Substitutions in a minibinder against RNA polymerase subunit sigma-24

Target, sigma-24 from Pseudomonadota (possibly one domain of it): MSLKSELHTHIQSLRRYALVLTRNRDAAEDLVQETLTKAIARAETWQPGTALRPWLFRILHNTHVSDIRRRQVREVAAPDLPEPISPESQQHHAELRQVLAALDRLPEAQRAPIVLVALEGMSYKEAACSLDVPLGTFMSRLGRGREALRKLMDEPQPRNDSVFAVGGRHAT

Starting minibinder: SEADRRKAERILGQATRYLKEALRRERDEEIKNILREEFRRYARVPLLVFGGPDPEESDRTIEAIFRREGLEPDQ

Folding the sequences together gives this model.
Amino acid sequence: MSLKSELHTHIQSLRRYALVLTRNRDAAEDLVQETLTKAIARAETWQPGTALRPWLFRILHNTHVSDIRRRQVREVAAPDLPEPISPESQQHHAELRQVLAALDRLPEAQRAPIVLVALEGMSYKEAACSLDVPLGTFMSRLGRGREALRKLMDEPQPRNDSVFAVGGRHAT
Amino acid sequence: SEADRRKAERILGQATRYLKEALRRERDEEIKNILREEFRRYARVPLLVFGGPDPEESDRTIEAIFRREGLEPDQ
Repeated sequence: MSLKSELHTHIQSLRRYALVLTRNRDAAEDLVQETLTKAIARAETWQPGTALRPWLFRILHNTHVSDIRRRQVREVAAPDLPEPISPESQQHHAELRQVLAALDRLPEAQRAPIVLVALEGMSYKEAACSLDVPLGTFMSRLGRGREALRKLMDEPQPRNDSVFAVGGRHAT
Repeated sequence: SEADRRKAERILGQATRYLKEALRRERDEEIKNILREEFRRYARVPLLVFGGPDPEESDRTIEAIFRREGLEPDQ
């Protein structure tokens, strides 16, 4: 089948991941659009019959990293984090919502491995390919992310730290 | 660990109960399927973090929950 028809089946996955990375609905839409444009322009470099989704996610990830470098004022642990993601759908499972909110608080290097494996269903090898890192580096980041999430879930929540919570912040 | 497994089960039990209520209230079958799919995706997170790293085991656990709780669509 053509690349265009297969791209369609992955658009929602790309949107979800873009939103996790950018934490901004408008930026996520821009990232997806740029990713699709690049994918079409690079269609001949994709080997038909190979896993399309890791290839697309690699383009999306590399585009995102390039955008950050172009826009970042500081390259060391920046204190101004991206805006929290707004819910794409209603999530009302209290403790599950807390896990997802904790996931949003992880550094990107730790968050992305968990998102690709758990939310996007990639194998470890596919996810490492999407992040453009060796498998060993990926496994180390995944381990750190799991540990960080455990610590966050064991901490008291003295304030509303759930950025996934419905608040309508960006709507108002 | 066993403490981790119990934590994942507690988180998923609460989420399962909420999904069951949401499906009962919803009349649109396509929206019900969206709710089921979102649950399947998000349930993998506590399983990966607390239950262990095997994605296939996580999927089997989620499907067992769906069968046990009657969350699958009608045939």

The site was a largely helical surface of the target, where Leu96, Val99, Leu100, Ile114, Val117, Leu119, Leu149 and Met153 formed a hydrophobic patch bordered by charged residues. The binder's second helix lay against this patch, its first helix ran beside target His92, His93 and Glu95, and a binder loop reached target Tyr124. All structures and binding outcomes here were computed, and none was measured.

Each mutant was compared with the working design, the highest-ranked sequence up to that point. Residues numbered above 75 belong to the target, as does Arg16; the others are the binder's unless stated.

Mutant 1. Asp4 to Asn and Glu38 to Asn. Asp4, in the first helix, had formed a salt bridge with target Arg150, while Glu38, in the second, had no lasting contact. The mutant ranked higher and became the working design. Asn4 only grazed Arg150, and Asn38 found no steady partner in this model. The salt bridge seemed dispensable, but the contacts did not explain the gain.

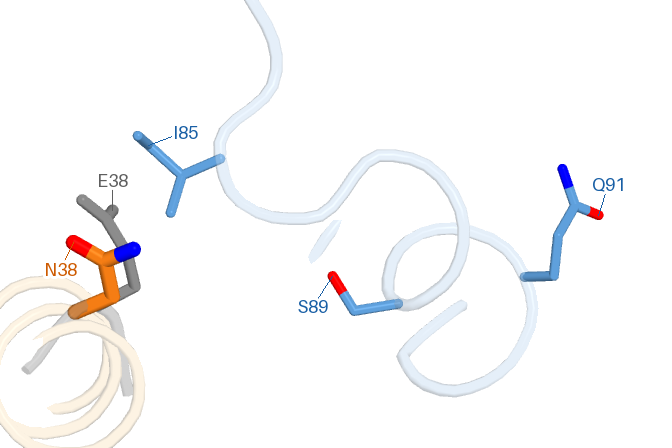
Glu38 to Asn near target Ile85, Ser89 and Gln91, with the old side chain gray, the new one orange and target residues blue. In every panel, a dashed line is a polar contact in that particular model; some don't hold up in repeat predictions, and the text doesn't count them.

Mutant 2. Arg44 to Ile and Gly51 to Tyr, both in the second helix. Arg44 had lain against target Ala118 and hydrogen-bonded to its backbone, and the backbone of Gly51 had bonded to Arg146. Predicted binding was far worse, and the pair was dropped. The binder could not be placed reliably on the target. An isoleucine side chain cannot donate a hydrogen bond, and a tyrosine may not have fitted where glycine sat.

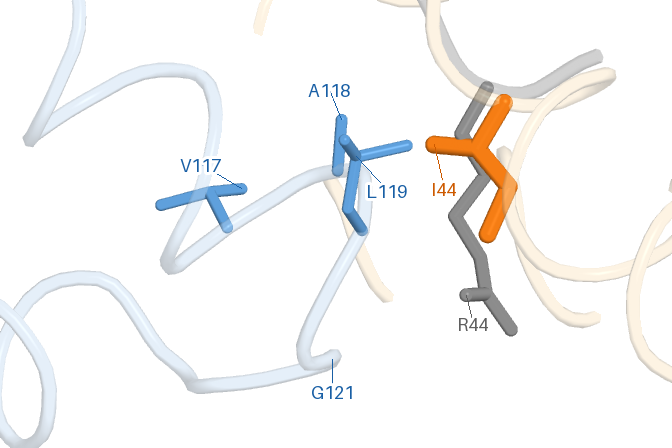
Arg44 to Ile beside target Val117, Ala118, Leu119 and Gly121.

Mutant 3. Ile34 to Glu and Tyr42 to Val, both in the second helix. Ile34 had made no steady contact, and Tyr42 had rested on target Leu100 and Leu119. This mutant was predicted to bind better, so both substitutions were kept. Val42 held both leucines and also touched His92, Glu34 stayed free of the target, and Lys7 lost its packing against Met153. A compact side chain was apparently enough at 42, though replacing the isoleucine with a polar residue may also have helped.

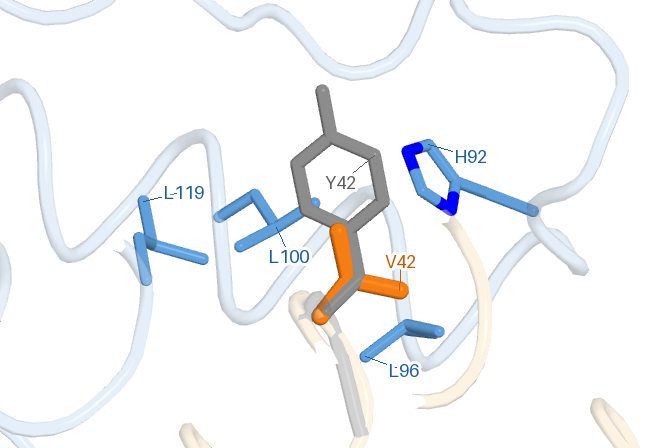
Tyr42 to Val among target His92, Leu96, Leu100 and Leu119.

Mutant 4. Pro46 to Ala and Pro53 to Arg. Pro46, in the second helix, had sat against target Leu96, and the backbone of Pro53, in the loop, had hydrogen-bonded to Tyr124. The pair ranked far lower and was discarded. Ala46 lost Leu96, Arg53 scarcely reached Tyr124, and the binder shifted, costing Ile11 and Gln14 their contacts around Glu95. The ring of Pro46 may have supplied both packing and a helix shape that alanine could not.

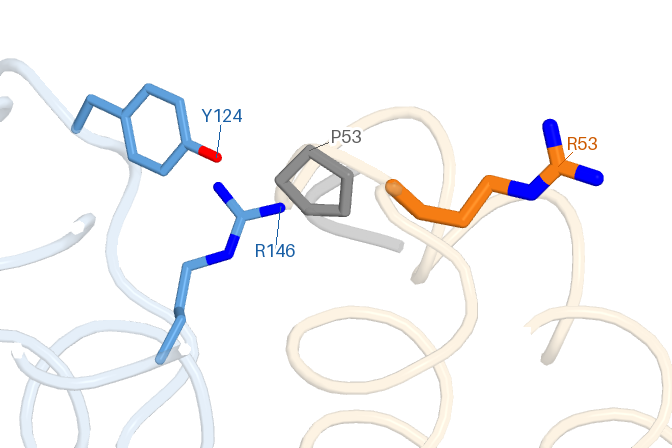
Pro53 to Arg near target Tyr124 and Arg146.

Mutant 5. Arg10 to Lys and Arg41 to Met. Arg10, in the first helix, had formed a salt bridge with target Glu95. Arg41, in the second, had packed against Leu119 and the like-charged Arg16, and had hydrogen-bonded to the Leu119 backbone. The mutant was predicted to bind much worse and was set aside. Lys10 did not hold Glu95, Met41 kept the packing without the hydrogen bond, and the binder moved. Any relief of charge repulsion was probably outweighed by the lost polar contacts.

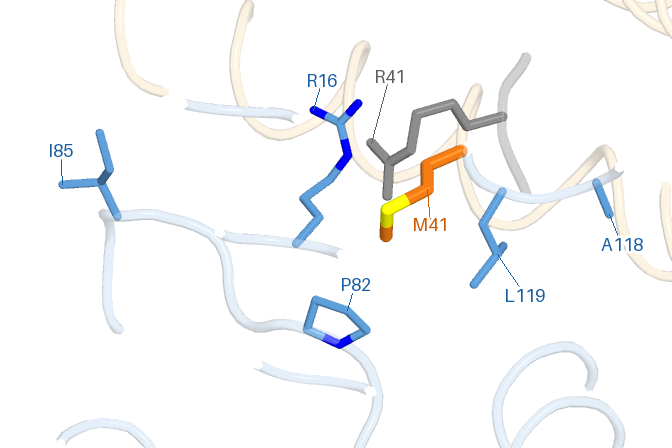
Arg41 to Met near target Arg16, Ile85, Ala118 and Leu119.

Mutant 6. Leu35 to Ser and Arg41 to Trp. Leu35, in the second helix, had touched target Gln91, and Arg41 had bridged Arg16 and Leu119. The ranking fell steeply, and neither substitution was kept. No trustworthy binding position emerged. A rigid indole may have been a poor stand-in for the long, flexible arginine, although the smaller residue at 35 could have contributed.

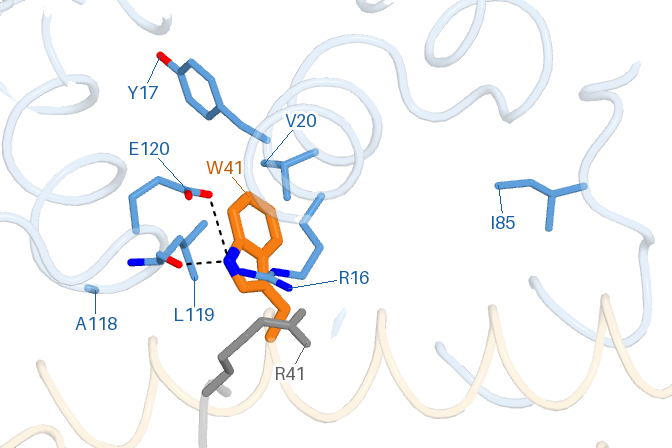
Arg41 to Trp near target Arg16, Tyr17, Val20, Leu119 and Glu120.

Mutant 7. Asn38 to Ser and Arg44 to Tyr. In the working design, Asn38 had hydrogen-bonded to target Gln91 and Arg44 to the Ala118 backbone. This mutant ranked far below the working design and was dropped. Ser38 had no steady partner, and Tyr44 lay on Ala118 without bonding to it. Gln14 and Arg41 lost their hydrogen bonds too, suggesting that packing alone could not hold this arrangement.

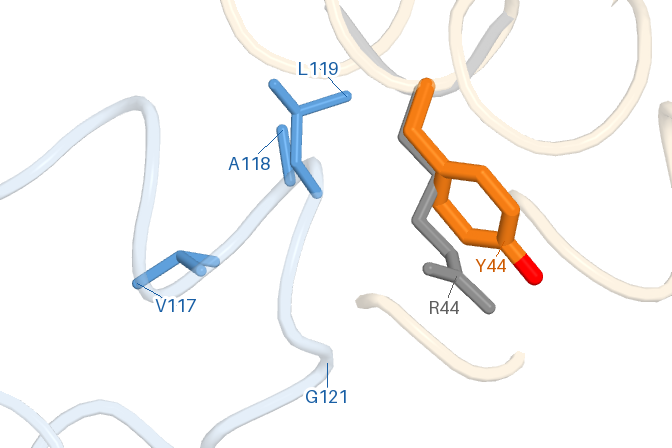
Arg44 to Tyr beside target Val117, Ala118, Leu119 and Gly121.

Mutant 8. Arg41 to Phe and Phe50 to Gln. Arg41 had contacted target Arg16 and Leu119, while Phe50, late in the second helix, had covered Arg150 and Met153. Binding was predicted to be far worse, and the working design stood. The model gave no dependable placement. Phenylalanine could not supply the hydrogen bond at 41, and glutamine presumably matched the nonpolar surface under 50 poorly.

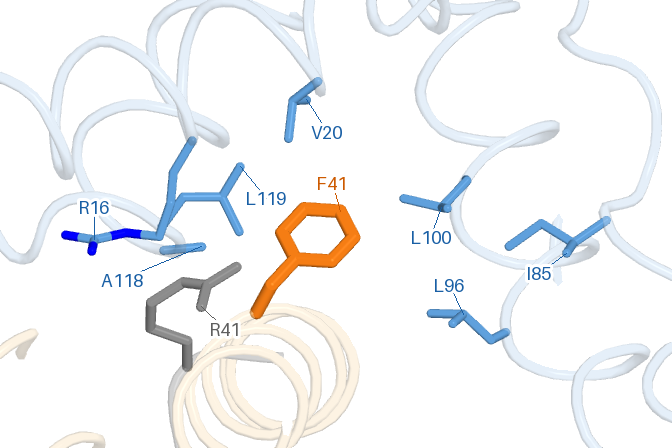
Arg41 to Phe near target Arg16, Val20, Ile85 and Leu119.

Mutant 9. Val42 to Tyr, restoring the starting residue, and Pro53 to Lys. Val42 had touched target His92, Leu100 and Leu119, and Pro53 had made its backbone bond to Tyr124. The ranking was about unchanged, so the working design was retained. Tyr42 kept the packing and added hydrogen bonds to Ser86 and Glu88. Lys53 lost Tyr124, though Asp54 now leaned on it, and Gln14 let go of Glu95. Either both positions were tolerant or gains offset losses.

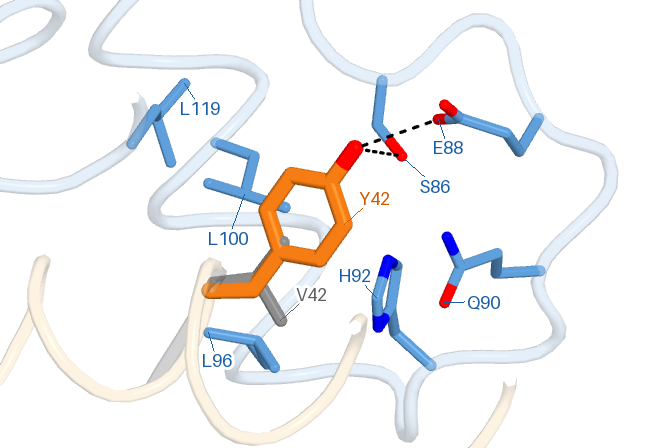
Val42 to Tyr among target Ser86, Glu88, His92, Leu100 and Leu119.

Mutant 10. Arg41 to Met and Pro53 to Gly. The old residues had hydrogen-bonded to target Leu119 and Tyr124, respectively. The mutant ranked much lower and was not kept. Met41 again packed against Arg16 and Leu119 without the bond, and Gly53 merely brushed Tyr124 and Arg146. Since Pro53 had been replaced in mutant 9 without net loss, suspicion fell on position 41, although glycine may also have loosened the loop.

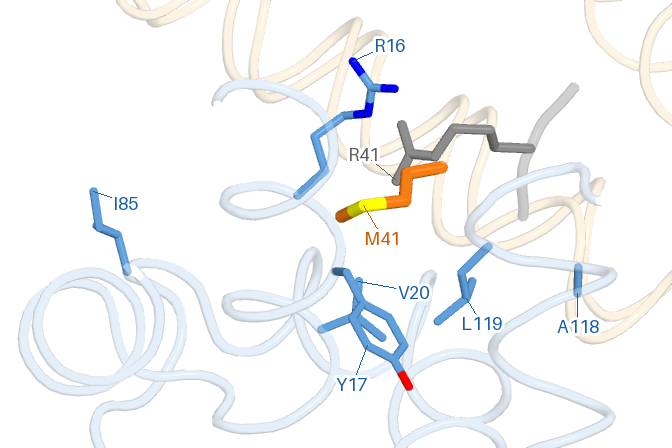
Arg41 to Met near target Arg16, Tyr17, Val20 and Leu119.

Mutant 11. Arg41 to Met and Pro55 to Tyr. Arg41 had held target Leu119 beside Arg16, and Pro55, in the third helix, had nestled against Val117 and Tyr124. A large drop in predicted binding ruled the pair out. The binder's position was left uncertain. The result fitted a need for arginine at 41, and a bulky ring at 55 may have added a clash.

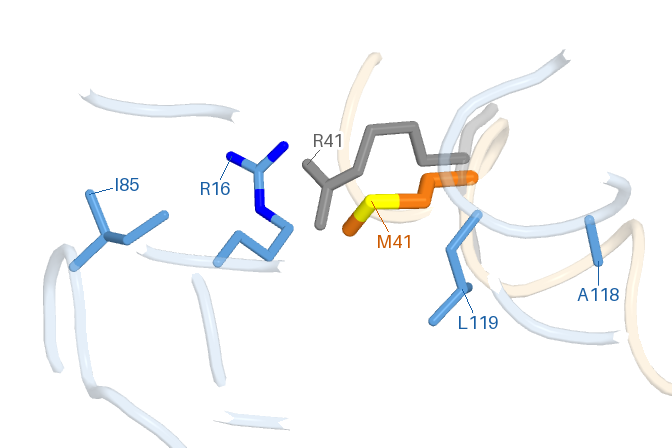
Arg41 to Met beside target Arg16, Ile85, Ala118 and Leu119.

Mutant 12. Tyr18 to Asn and Pro46 to Ala. Tyr18, in the first helix, had lain along target Gln90, Gln91 and His92 and bonded to the Gln90 backbone; Pro46 had touched Leu96. The mutant ranked far lower and was dropped. Asn18 bonded to Glu95 instead, and the binder shifted, breaking the Arg10 salt bridge. As in mutant 4, both Ala46 and Ile11 came away from Leu96. That repetition implicated the proline, though losing the aromatic surface at 18 could also have mattered.

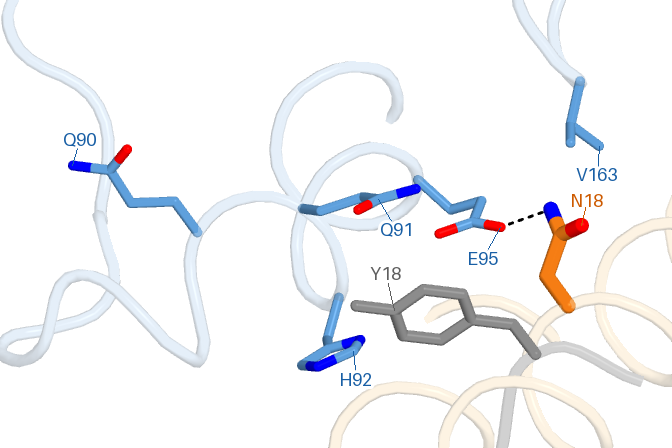
Tyr18 to Asn near target Gln90, Gln91, His92 and Glu95.

Mutant 13. Ala15 to Tyr and Leu35 to His. Ala15, in the first helix, had touched target Leu96, and Leu35 had touched Gln91. Predicted binding was better, and this became the working design. Tyr15 kept Leu96 and reached Val166, packing on it and bonding to its backbone. His35 bonded to the Gly168 backbone, and Asn38 to those of Ala165 and Val166. Together the substitutions seemed to recruit the target's C-terminal loop, whose exposed backbone suited hydrogen-bonding side chains.

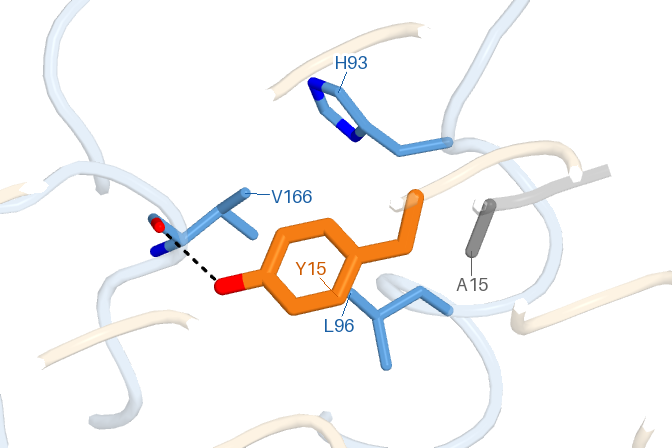
Ala15 to Tyr beside target His93, Leu96 and Val166.

Mutant 14. Arg10 to Met and Arg44 to Tyr. Arg10 had packed against target Glu95 and paired with its charge, while Arg44 had bonded to the Ala118 backbone. This pair ranked much lower and was discarded. Both new residues kept the packing but lost the polar interaction. Lys7 switched from Asp154 to Glu95, and Gln14 lost its bond there. The arginines' charged tips probably mattered beyond their bulk.

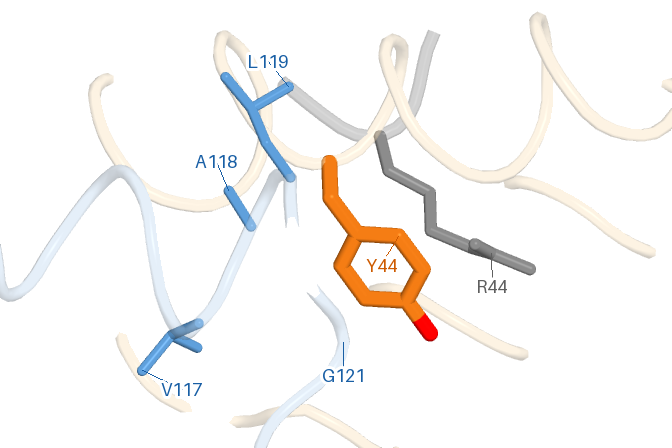
Arg44 to Tyr near target Val117, Ala118, Leu119 and Gly121.

Mutant 15. Arg10 to Glu and Val45 to Phe. Arg10 had paired with target Glu95, and Val45, in the second helix, had fitted among Leu100, Leu103 and Leu119. The mutant was predicted to bind far worse and was not adopted. Glu10 made no lasting contact, and Phe45 reached toward Val99, Ile114, Leu149 and Met153. The binder shifted, pulling Ile11 and Tyr15 off Leu96. Repulsion from Glu95 and an oversized ring were both plausible causes.

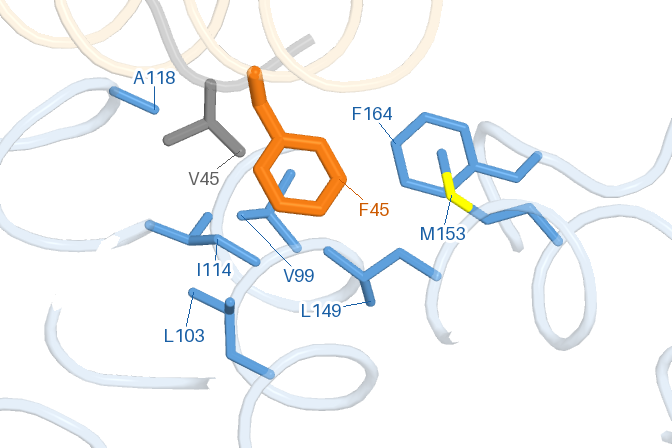
Val45 to Phe among target Val99, Leu103, Ile114, Leu149 and Met153.

Mutant 16. Tyr15 to His and Val45 to Leu. Tyr15 had spanned target Leu96 and Val166, and Val45 had sat among Leu100, Leu103 and Leu119. The mutant fell far below the working design in rank and was dropped. His15 touched His93 and Leu96 but missed Val166, and His35 and Asn38 lost their bonds to the same loop. Leu45 gave up Leu119 while gaining Val99 and Ala118. Tyrosine's reach may have secured the loop, though the larger residue at 45 could share the blame.

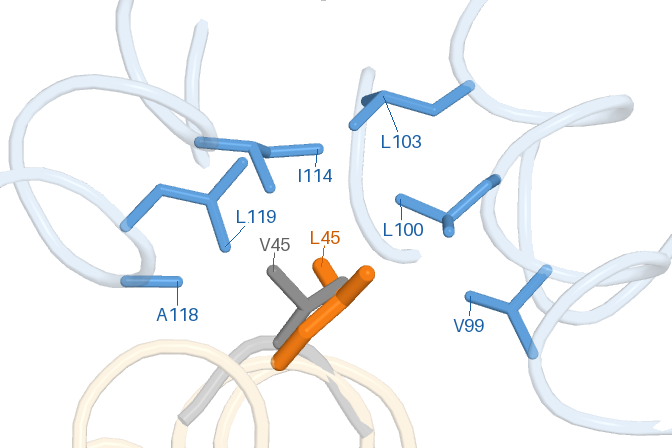
Val45 to Leu among target Val99, Leu100, Leu103, Ala118 and Leu119.

The best design overall was mutant 13, carrying Asp4 to Asn, Ala15 to Tyr, Ile34 to Glu, Leu35 to His, Glu38 to Asn and Tyr42 to Val. It ranked far higher than the start, and its interface was predicted with confidence.

Final minibinder: SEANRRKAERILGQYTRYLKEALRRERDEEIKNEHRENFRRVARVPLLVFGGPDPEESDRTIEAIFRREGLEPDQ

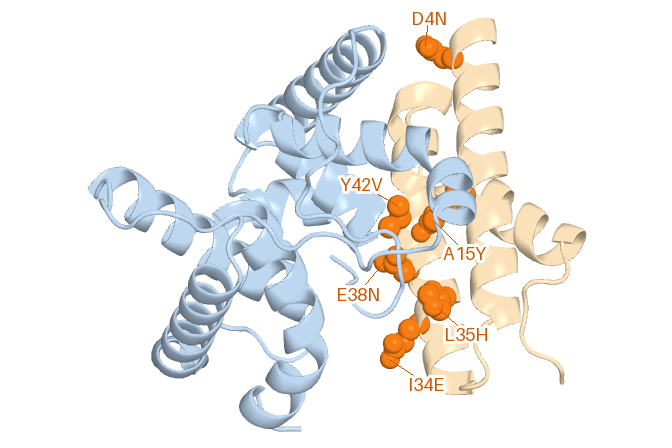
The final complex, with the target pale blue, the binder pale orange and side chains that differ from the start as orange spheres.

Because substitutions came in pairs, preferences at single positions remained inferences. Over the target's hydrophobic patch, the predictions favored a closely fitted nonpolar face: Ile11 and Pro46 on Leu96, a small Val45 among the leucines, Leu48 on Ile114 and Val117, Val49 on Leu149, Phe50 on Met153, and Pro55 on Val117 and Tyr124. Position 42 accommodated valine or tyrosine.

Around that patch, they favored arginines at 10, for target Glu95, and at 41 and 44, for the backbones of Leu119 and Ala118. Arg41 also formed a salt bridge with Glu120 in the final model, despite the nearby target Arg16. The C-terminal loop was best met by a long, hydrogen-bonding aromatic at 15 and polar His35 and Asn38, with Tyr18 packed alongside. The changes to avoid, on these predictions, were replacing any of those arginines, enlarging Val45, trading Pro46 for alanine, and shortening Tyr15 or Tyr18.